Mutations in a nanobody against a thiaminase-2/PQQC domain protein

The target is a thiaminase-2/PQQC domain-containing protein from the Parcubacteria group, possibly a single domain of it. Its site is mostly helical and mixes aromatic, aliphatic and charged side chains. The binder is a 119-residue nanobody, numbered sequentially rather than by an antibody scheme. All structures and outcomes are computed, with no measured affinities behind them.

Target sequence: MEKIGIKEACSLLTICRGGDVKGTADELMWWMNNFKISLDQIGTTHAEVEGFIHSARIIEAKRELTFCRNYVRSGHPSHLWFLMEWFNLTCQELGTTNEEVRSFCDDDLCGKLIYYNDRIRKKC

Starting nanobody: QVQLAETGGGLVQPGGARTLSCAASESLSNIAAMGWYRQAPGKPRELVAEIFRRGGIIYGDSLKGRFTISRDNAANTVNLQMNNLAPEDTALYYCNAGKRGLFGDEEYWGQGTQVTVSS

Computed backbone of the complex, before any changes:
């Protein structure tokens, strides 16, 4: 008996394998989690799916880096910082340095708390 | 899967100092954030301090200046130095670790260590 969402998850997996991970990797994870689809059921592995997510986060972080380099602030430095911290993205992968990333944030503009306030509140 | 072991609690005199330590079962490089929360009897749990993989630090609103969080990569621990302790610091102190798992964020808790400041 076919589980609900398996066809959709398999389709998204195929798209990710084709190299289109932006947004698609997150959608795949949503279907798997929401319909409790296992990695085995769609023929993939933890390492493969983790790779798609990591690649998608690299794309997102590079976009944030571009905004930071063009002095578009509005939370972009703190979002870049969050992506690097939470998904363990390296400066080498993004084509930047620790010095450059720190230069985008000062005490007034580095809104690290923006992305952690909800997490902290849930624990209190 | 991350297991956290707190040490360093106990009875301390007002004005005294104490260091809490939290050992993680995984390398600290695999953990996005580690920190300390505390809960006094009849009060909600509150943030004491949190340290992130790349060194960023957040302190609870009322604790800044007396408490210092640090990471010891060689010992694979996160430490909380508490100075000038007062009876209002009496609480159960919990270590917390957060990381990104495959299906979302994961939070792990230690069992807690009691700090009691006598009057």
């Amino acid at each position: 008996m076919e589980k609900i969402g398996i066809k959709e998850a398999c389709s998204l997996l195929t798209i990710c394998r084709g190299g289109d991970v932006k947004g698609t990797a997150d959608e795949l994870m949503w279907w798997m989690n929401n319909f409790k689809i296992s990695l085995d059921q769609i023929g993939t592995t933890h390492a493969e799916v983790e790779g798609f997510i990591h690649s998608a986060r690299i794309i997102e972080a590079k976009r944030e880096l571009t905004f930071c380099r063009n002095y578009v602030r509005s939370g972009h430095p703190s979002h870049l910082w969050f992506l690097m911290e939470w998904f363990n993205l390296t400066c080498q992968e993004l084509g930047t340095t620790n010095e450059e990333v720190r230069s985008f944030c000062d005490d007034d503009l580095c809104g690290k708390l923006i992305y952690y306030n909800d997490r902290i509140r849930k624990k209190c | 899967q991350v297991q956290l072991a707190e040490t360093g609690g106990g009875l301390v005199q007002p004005g005294g100092a104490r260091t809490l330590s939290c050992a993680a079962s995984e390398s600290l490089s695999n953990i996005a954030a580690m920190g300390w929360y505390r809960q006094a009897p009849g009060k909600p749990r509150e943030l004491v301090a949190e340290i992130f993989r790349r060194g960023g630090i957040i302190y609870g609103d009322s604790l800044k200046g007396r408490f210092t969080i640090s990471r010891d990569n060689a010992a694979n621990t996160v430490n909380l130095q508490m100075n000038n302790l007062a009876p209002e610091d009496t609480a159960l102190y919990y270590c917390n670790a957060g990381k990104r798992g495959l299906f979302g964020d994961e939070e792990y808790w230690g069992q807690g260590t009691q700090v009691t400041v006598s009057s």

Initially, the binder's CDR2 lies against target Trp81, Met84 and Glu85. CDR3 reaches from the patch around target Met29 and Val49 across Trp86 to the basic pair Arg119 and Lys123, where framework residues also bind.

1. Ala33Trp, in CDR1, comes out far behind the starting design in the prediction. The alanine only grazes target Trp86 and Arg119, and the variant cannot be placed reliably. An indole ring probably needs more room than this position offers.

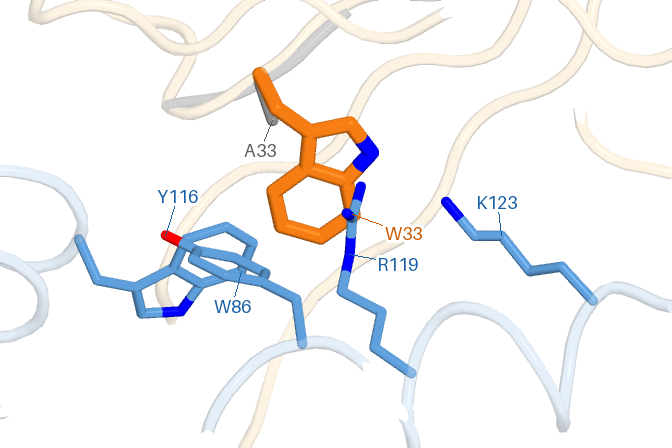
Ala33Trp overlaid on the earlier pose near target Trp86 and Arg119, with the old side chain gray, the new one orange and target residues blue. Throughout, dashed lines are the polar contacts of just the one model drawn; only those that persist from model to model count as bonds in the text.

2. With Arg54Phe, in CDR2, computed binding goes down sharply. The arginine rests on target Met84 and Glu85 and hydrogen-bonds to target Asn98. The variant's pose is uncertain, but a rigid ring without side-chain hydrogen bonds plausibly suits this polar spot poorly.

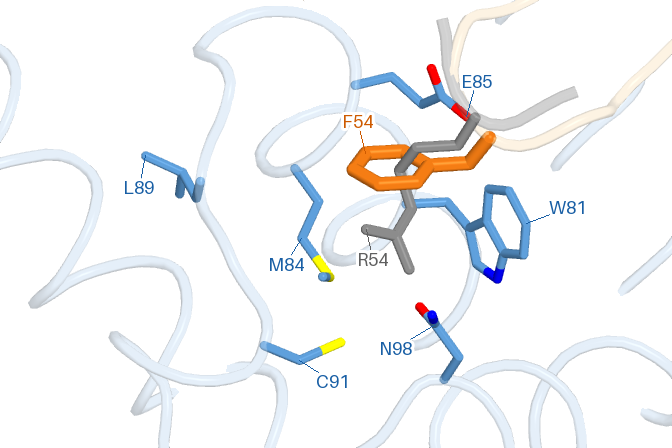
Arg54Phe beside target Met84, Glu85 and Asn98.

3. Leu102Pro, in CDR3, greatly reduces predicted binding. The leucine nestles among target Met29, Leu39, His46, Val49 and Glu50, whereas the variant has no dependable placement. Proline likely reaches less of this patch and may distort the loop.

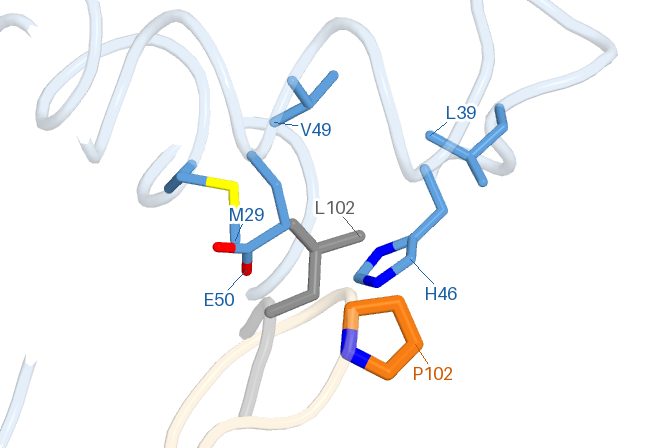
Leu102Pro among target Met29, Leu39, His46, Val49 and Glu50.

4. Gly56Gln, in CDR2, comes out behind in the prediction. The glycine has no consistent target contact, and the variant's position is unresolved, so contacts do not explain the loss.

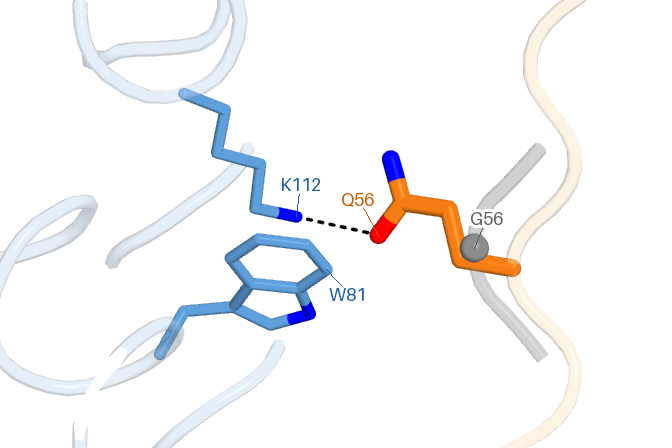
Gly56Gln near target Trp81 and Lys112.

5. Computed binding falls steeply with Glu107Arg, in CDR3. The glutamate forms salt bridges with target Arg119 and Lys123. No trustworthy pose emerges for the variant, whose reversed charge presumably turns attraction into repulsion.

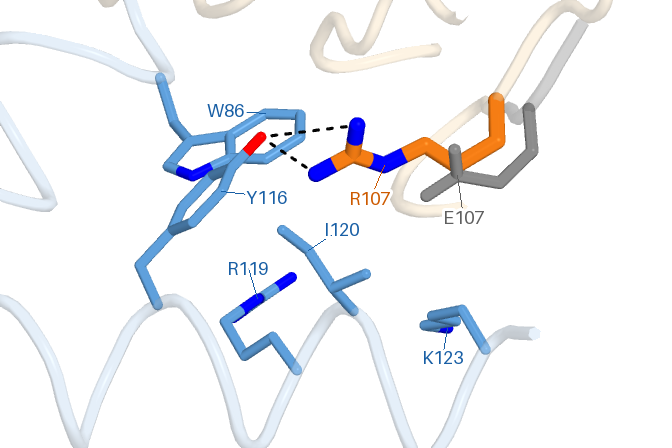
Glu107Arg near target Arg119 and Lys123.

6. Arg100Pro, in CDR3, improves predicted binding and becomes the best design so far. Both residues lie against target Trp86 and Phe87, but proline removes a positive charge close to target Arg57. Relieved repulsion, and perhaps a stiffer loop, may explain the gain. Binder Phe52 also picks up target Glu85, although binder Arg53 loses a backbone hydrogen bond to Glu85 and binder Glu107 loses its salt bridge to Lys123.

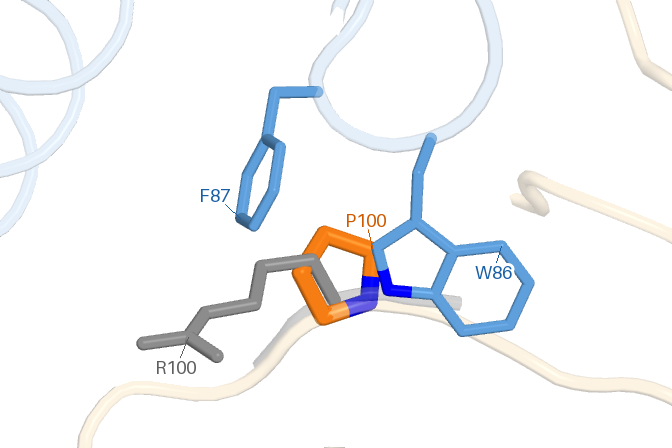
Arg100Pro against target Trp86 and Phe87.

7. Predicted binding is reduced by Glu107Gln, made on the Pro100 design. Where glutamate leans on target Lys123, glutamine hydrogen-bonds to the backbone of target Ile120 and touches Arg121 and Cys124. Binder Glu50 and Asn96 gain bonds to Arg121, while binder Leu47 loses Ile120 and binder Asp105 loses its salt bridge to Arg119. This rearrangement suggests that the negative charge helps align the basic region.

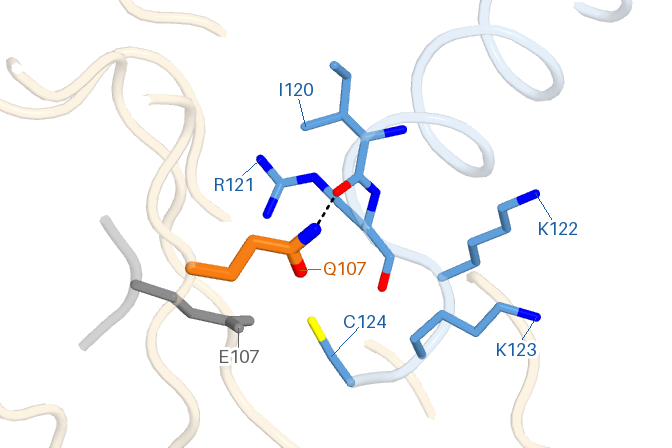
Glu107Gln near target Ile120, Arg121, Lys123 and Cys124.

8. Arg54Gln comes out ahead in the prediction and is carried forward with Pro100. Glutamine keeps the packing on target Met84 and Glu85 and the backbone bond to Glu85. It trades the bond to target Asn98 for bonds to Asn88 and the backbones of Met84 and Leu89, and binder Gly56 gains a backbone bond to Glu85. An amide, able both to donate and to accept hydrogen bonds, seems well matched to this helix end.

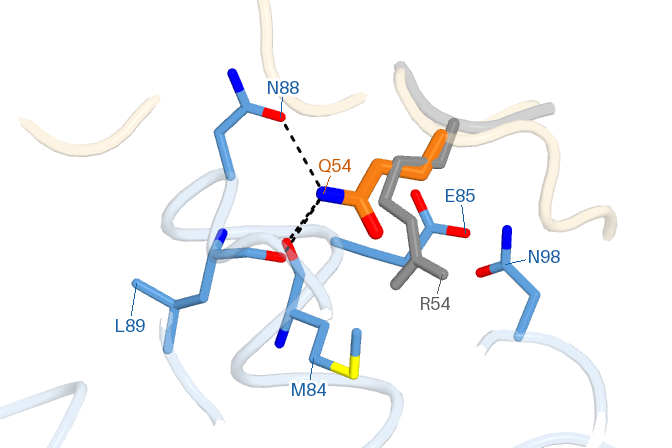
Arg54Gln among target Met84, Glu85, Asn88 and Leu89.

9. Leu102Tyr falls far behind the best design so far in the prediction. Tyrosine retains leucine's contacts with target Met29, His46 and Val49 but loses Glu50. That small change hardly explains so large a drop, though a flat, polar-tipped ring may fit less well than a branched aliphatic chain.

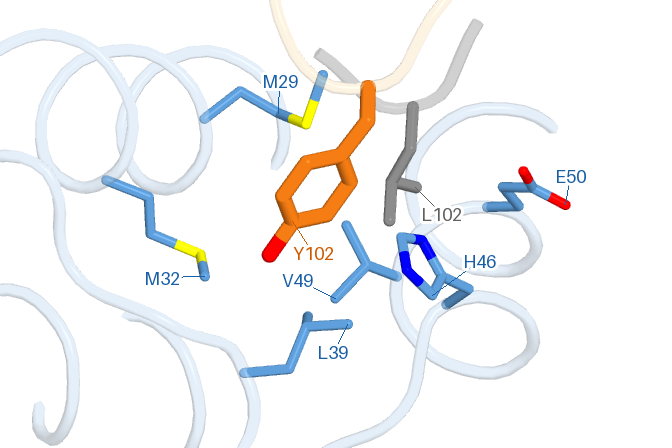
Leu102Tyr beside target Met29, His46, Val49 and Glu50.

10. For Pro100Arg/Leu102Tyr, computed binding goes down heavily. The pair replaces the proline on target Trp86 and Phe87 and the leucine by Val49, and leaves the pose undetermined. Tyr102 alone already causes a large predicted loss, and restoring arginine does not rescue it.

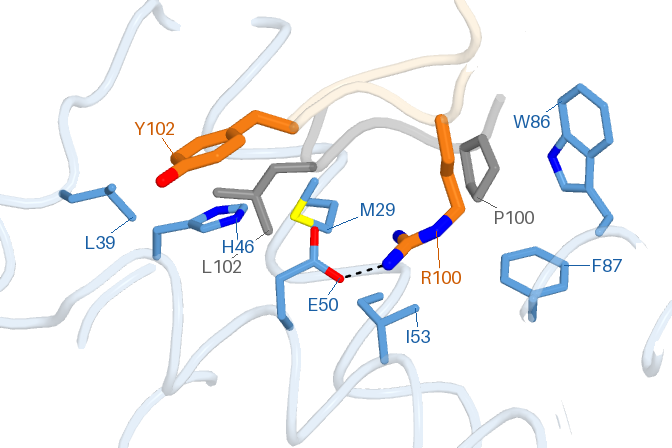
Pro100Arg/Leu102Tyr near target Met29, His46, Trp86 and Phe87.

11. Gly56Asn lowers predicted binding. Glycine bonds to target Glu85 through its backbone, while asparagine uses its side chain and also touches target Trp81. Binder Gln54 meanwhile loses its contacts with Met84 and Asn88, so the new side chain appears to unsettle its neighbor.

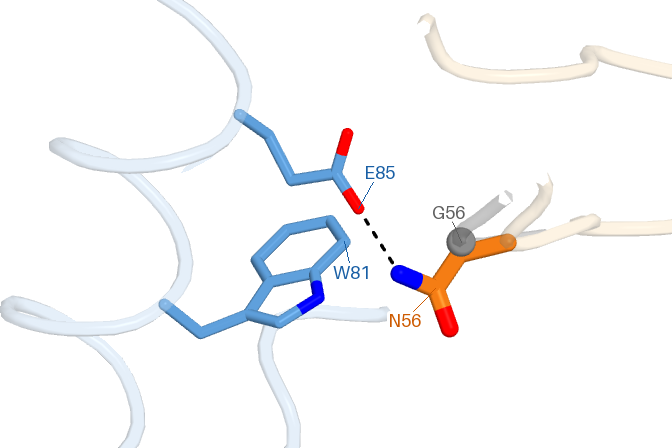
Gly56Asn beside target Trp81 and Glu85.

12. Computed binding goes up with Gly56Ser/Lys99Ser, which becomes the best design so far. Ser56 keeps the backbone bond to target Glu85 and adds packing and hydrogen bonds with both Trp81 and Glu85. Position 99, in CDR3, only brushes target Trp86 before and after. A small hydroxyl may fit at 56 where larger amides do not, but neither mutation is tested alone, so the credit cannot be assigned.

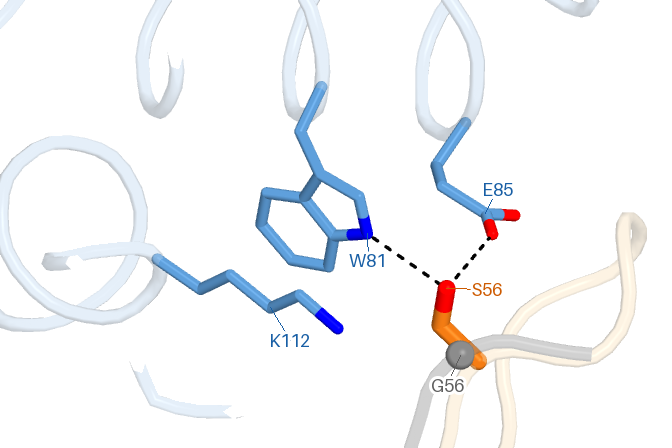
Gly56Ser beside target Trp81, Glu85 and Lys112.

13. Asn96Asp/Leu102His, both in CDR3, ends up far behind in the prediction. Asn96 hydrogen-bonds to target Lys123, and Leu102 sits on target His46, Val49 and Glu50. The variant cannot be positioned with confidence. Histidine would fit the pattern of costly leucine replacements, but the aspartate's share is unknown.

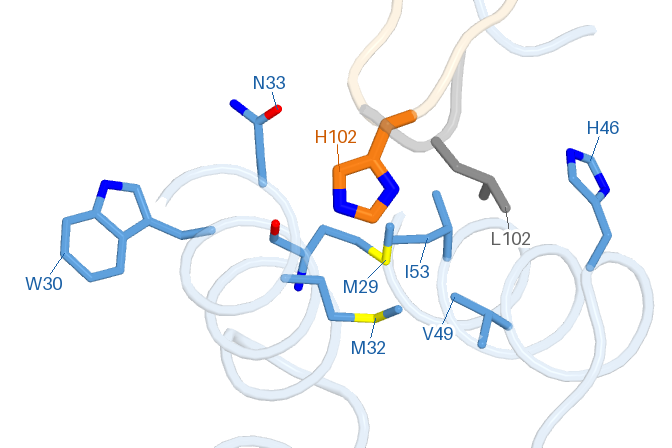
Leu102His overlaid on the earlier pose near target Met29, His46 and Val49.

14. Predicted binding is much reduced by Pro100Leu. Leucine keeps target Phe87 but loses Trp86, while binder Leu102 gains target Leu39. Since leucine is also uncharged, proline's advantage probably involves its ring shape or backbone restraint, beyond the removal of charge.

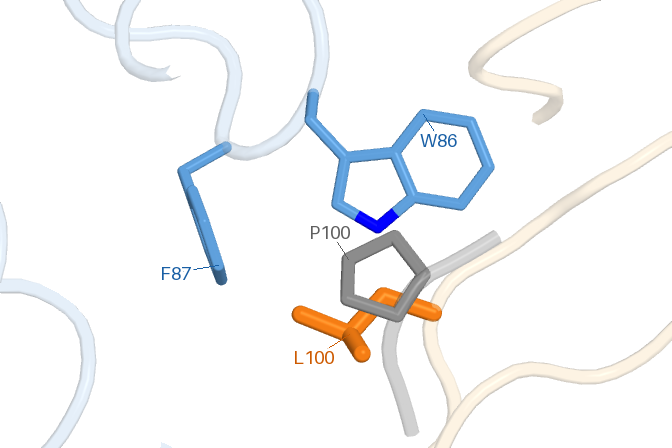
Pro100Leu next to target Trp86 and Phe87.

15. With Gly55Asn/Asp105Phe, computed binding drops a long way. Gly55, in CDR2, just skims target Glu85, while Asp105, in CDR3, hydrogen-bonds to target Trp86 and forms a salt bridge with Arg119. The variant's placement is unreliable. Phenylalanine can make neither bond, a plausible cause, although the two mutations are not separated.

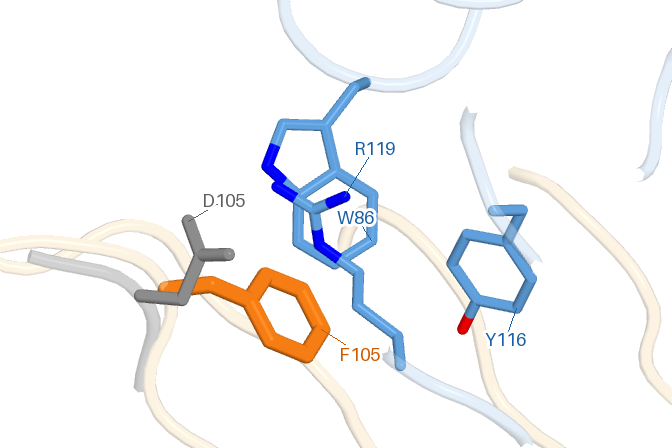
Asp105Phe overlaid on the earlier pose near target Trp86, Tyr116 and Arg119.

The best design overall is candidate 12, carrying Arg54Gln/Gly56Ser/Lys99Ser/Arg100Pro. It comes out far ahead of the start in the prediction, with a confidently modelled interface.

Final nanobody: QVQLAETGGGLVQPGGARTLSCAASESLSNIAAMGWYRQAPGKPRELVAEIFRQGSIIYGDSLKGRFTISRDNAANTVNLQMNNLAPEDTALYYCNAGSPGLFGDEEYWGQGTQVTVSS

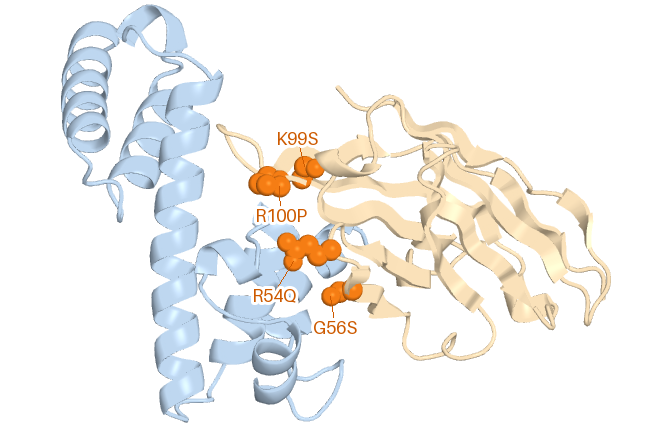
The final complex, with the target pale blue, the binder pale orange and the side chains that differ from the start as orange spheres.

Against target Trp81 and the stretch from Met84 to Leu89, the predictions favor compact hydrogen-bonding residues: glutamine at binder 54 and, with support only from a double mutation, serine at 56. They favor proline at binder 100 against target Trp86 and Phe87, and leucine at 102 against His46, Val49 and Glu50. Target Arg119 and Lys123 appear to want acidic partners, supplied by binder Glu50, Asp105 and Glu107. Binder Phe52 on target Trp81 and Tyr116, and Phe103 on Met29 and Met32, add aromatic packing that remains untested. The predictions argue against bulk at binder 33, phenylalanine at 54, amide side chains at 56, arginine or leucine at 100, ring residues at 102, and neutralizing or reversing the charge at 107.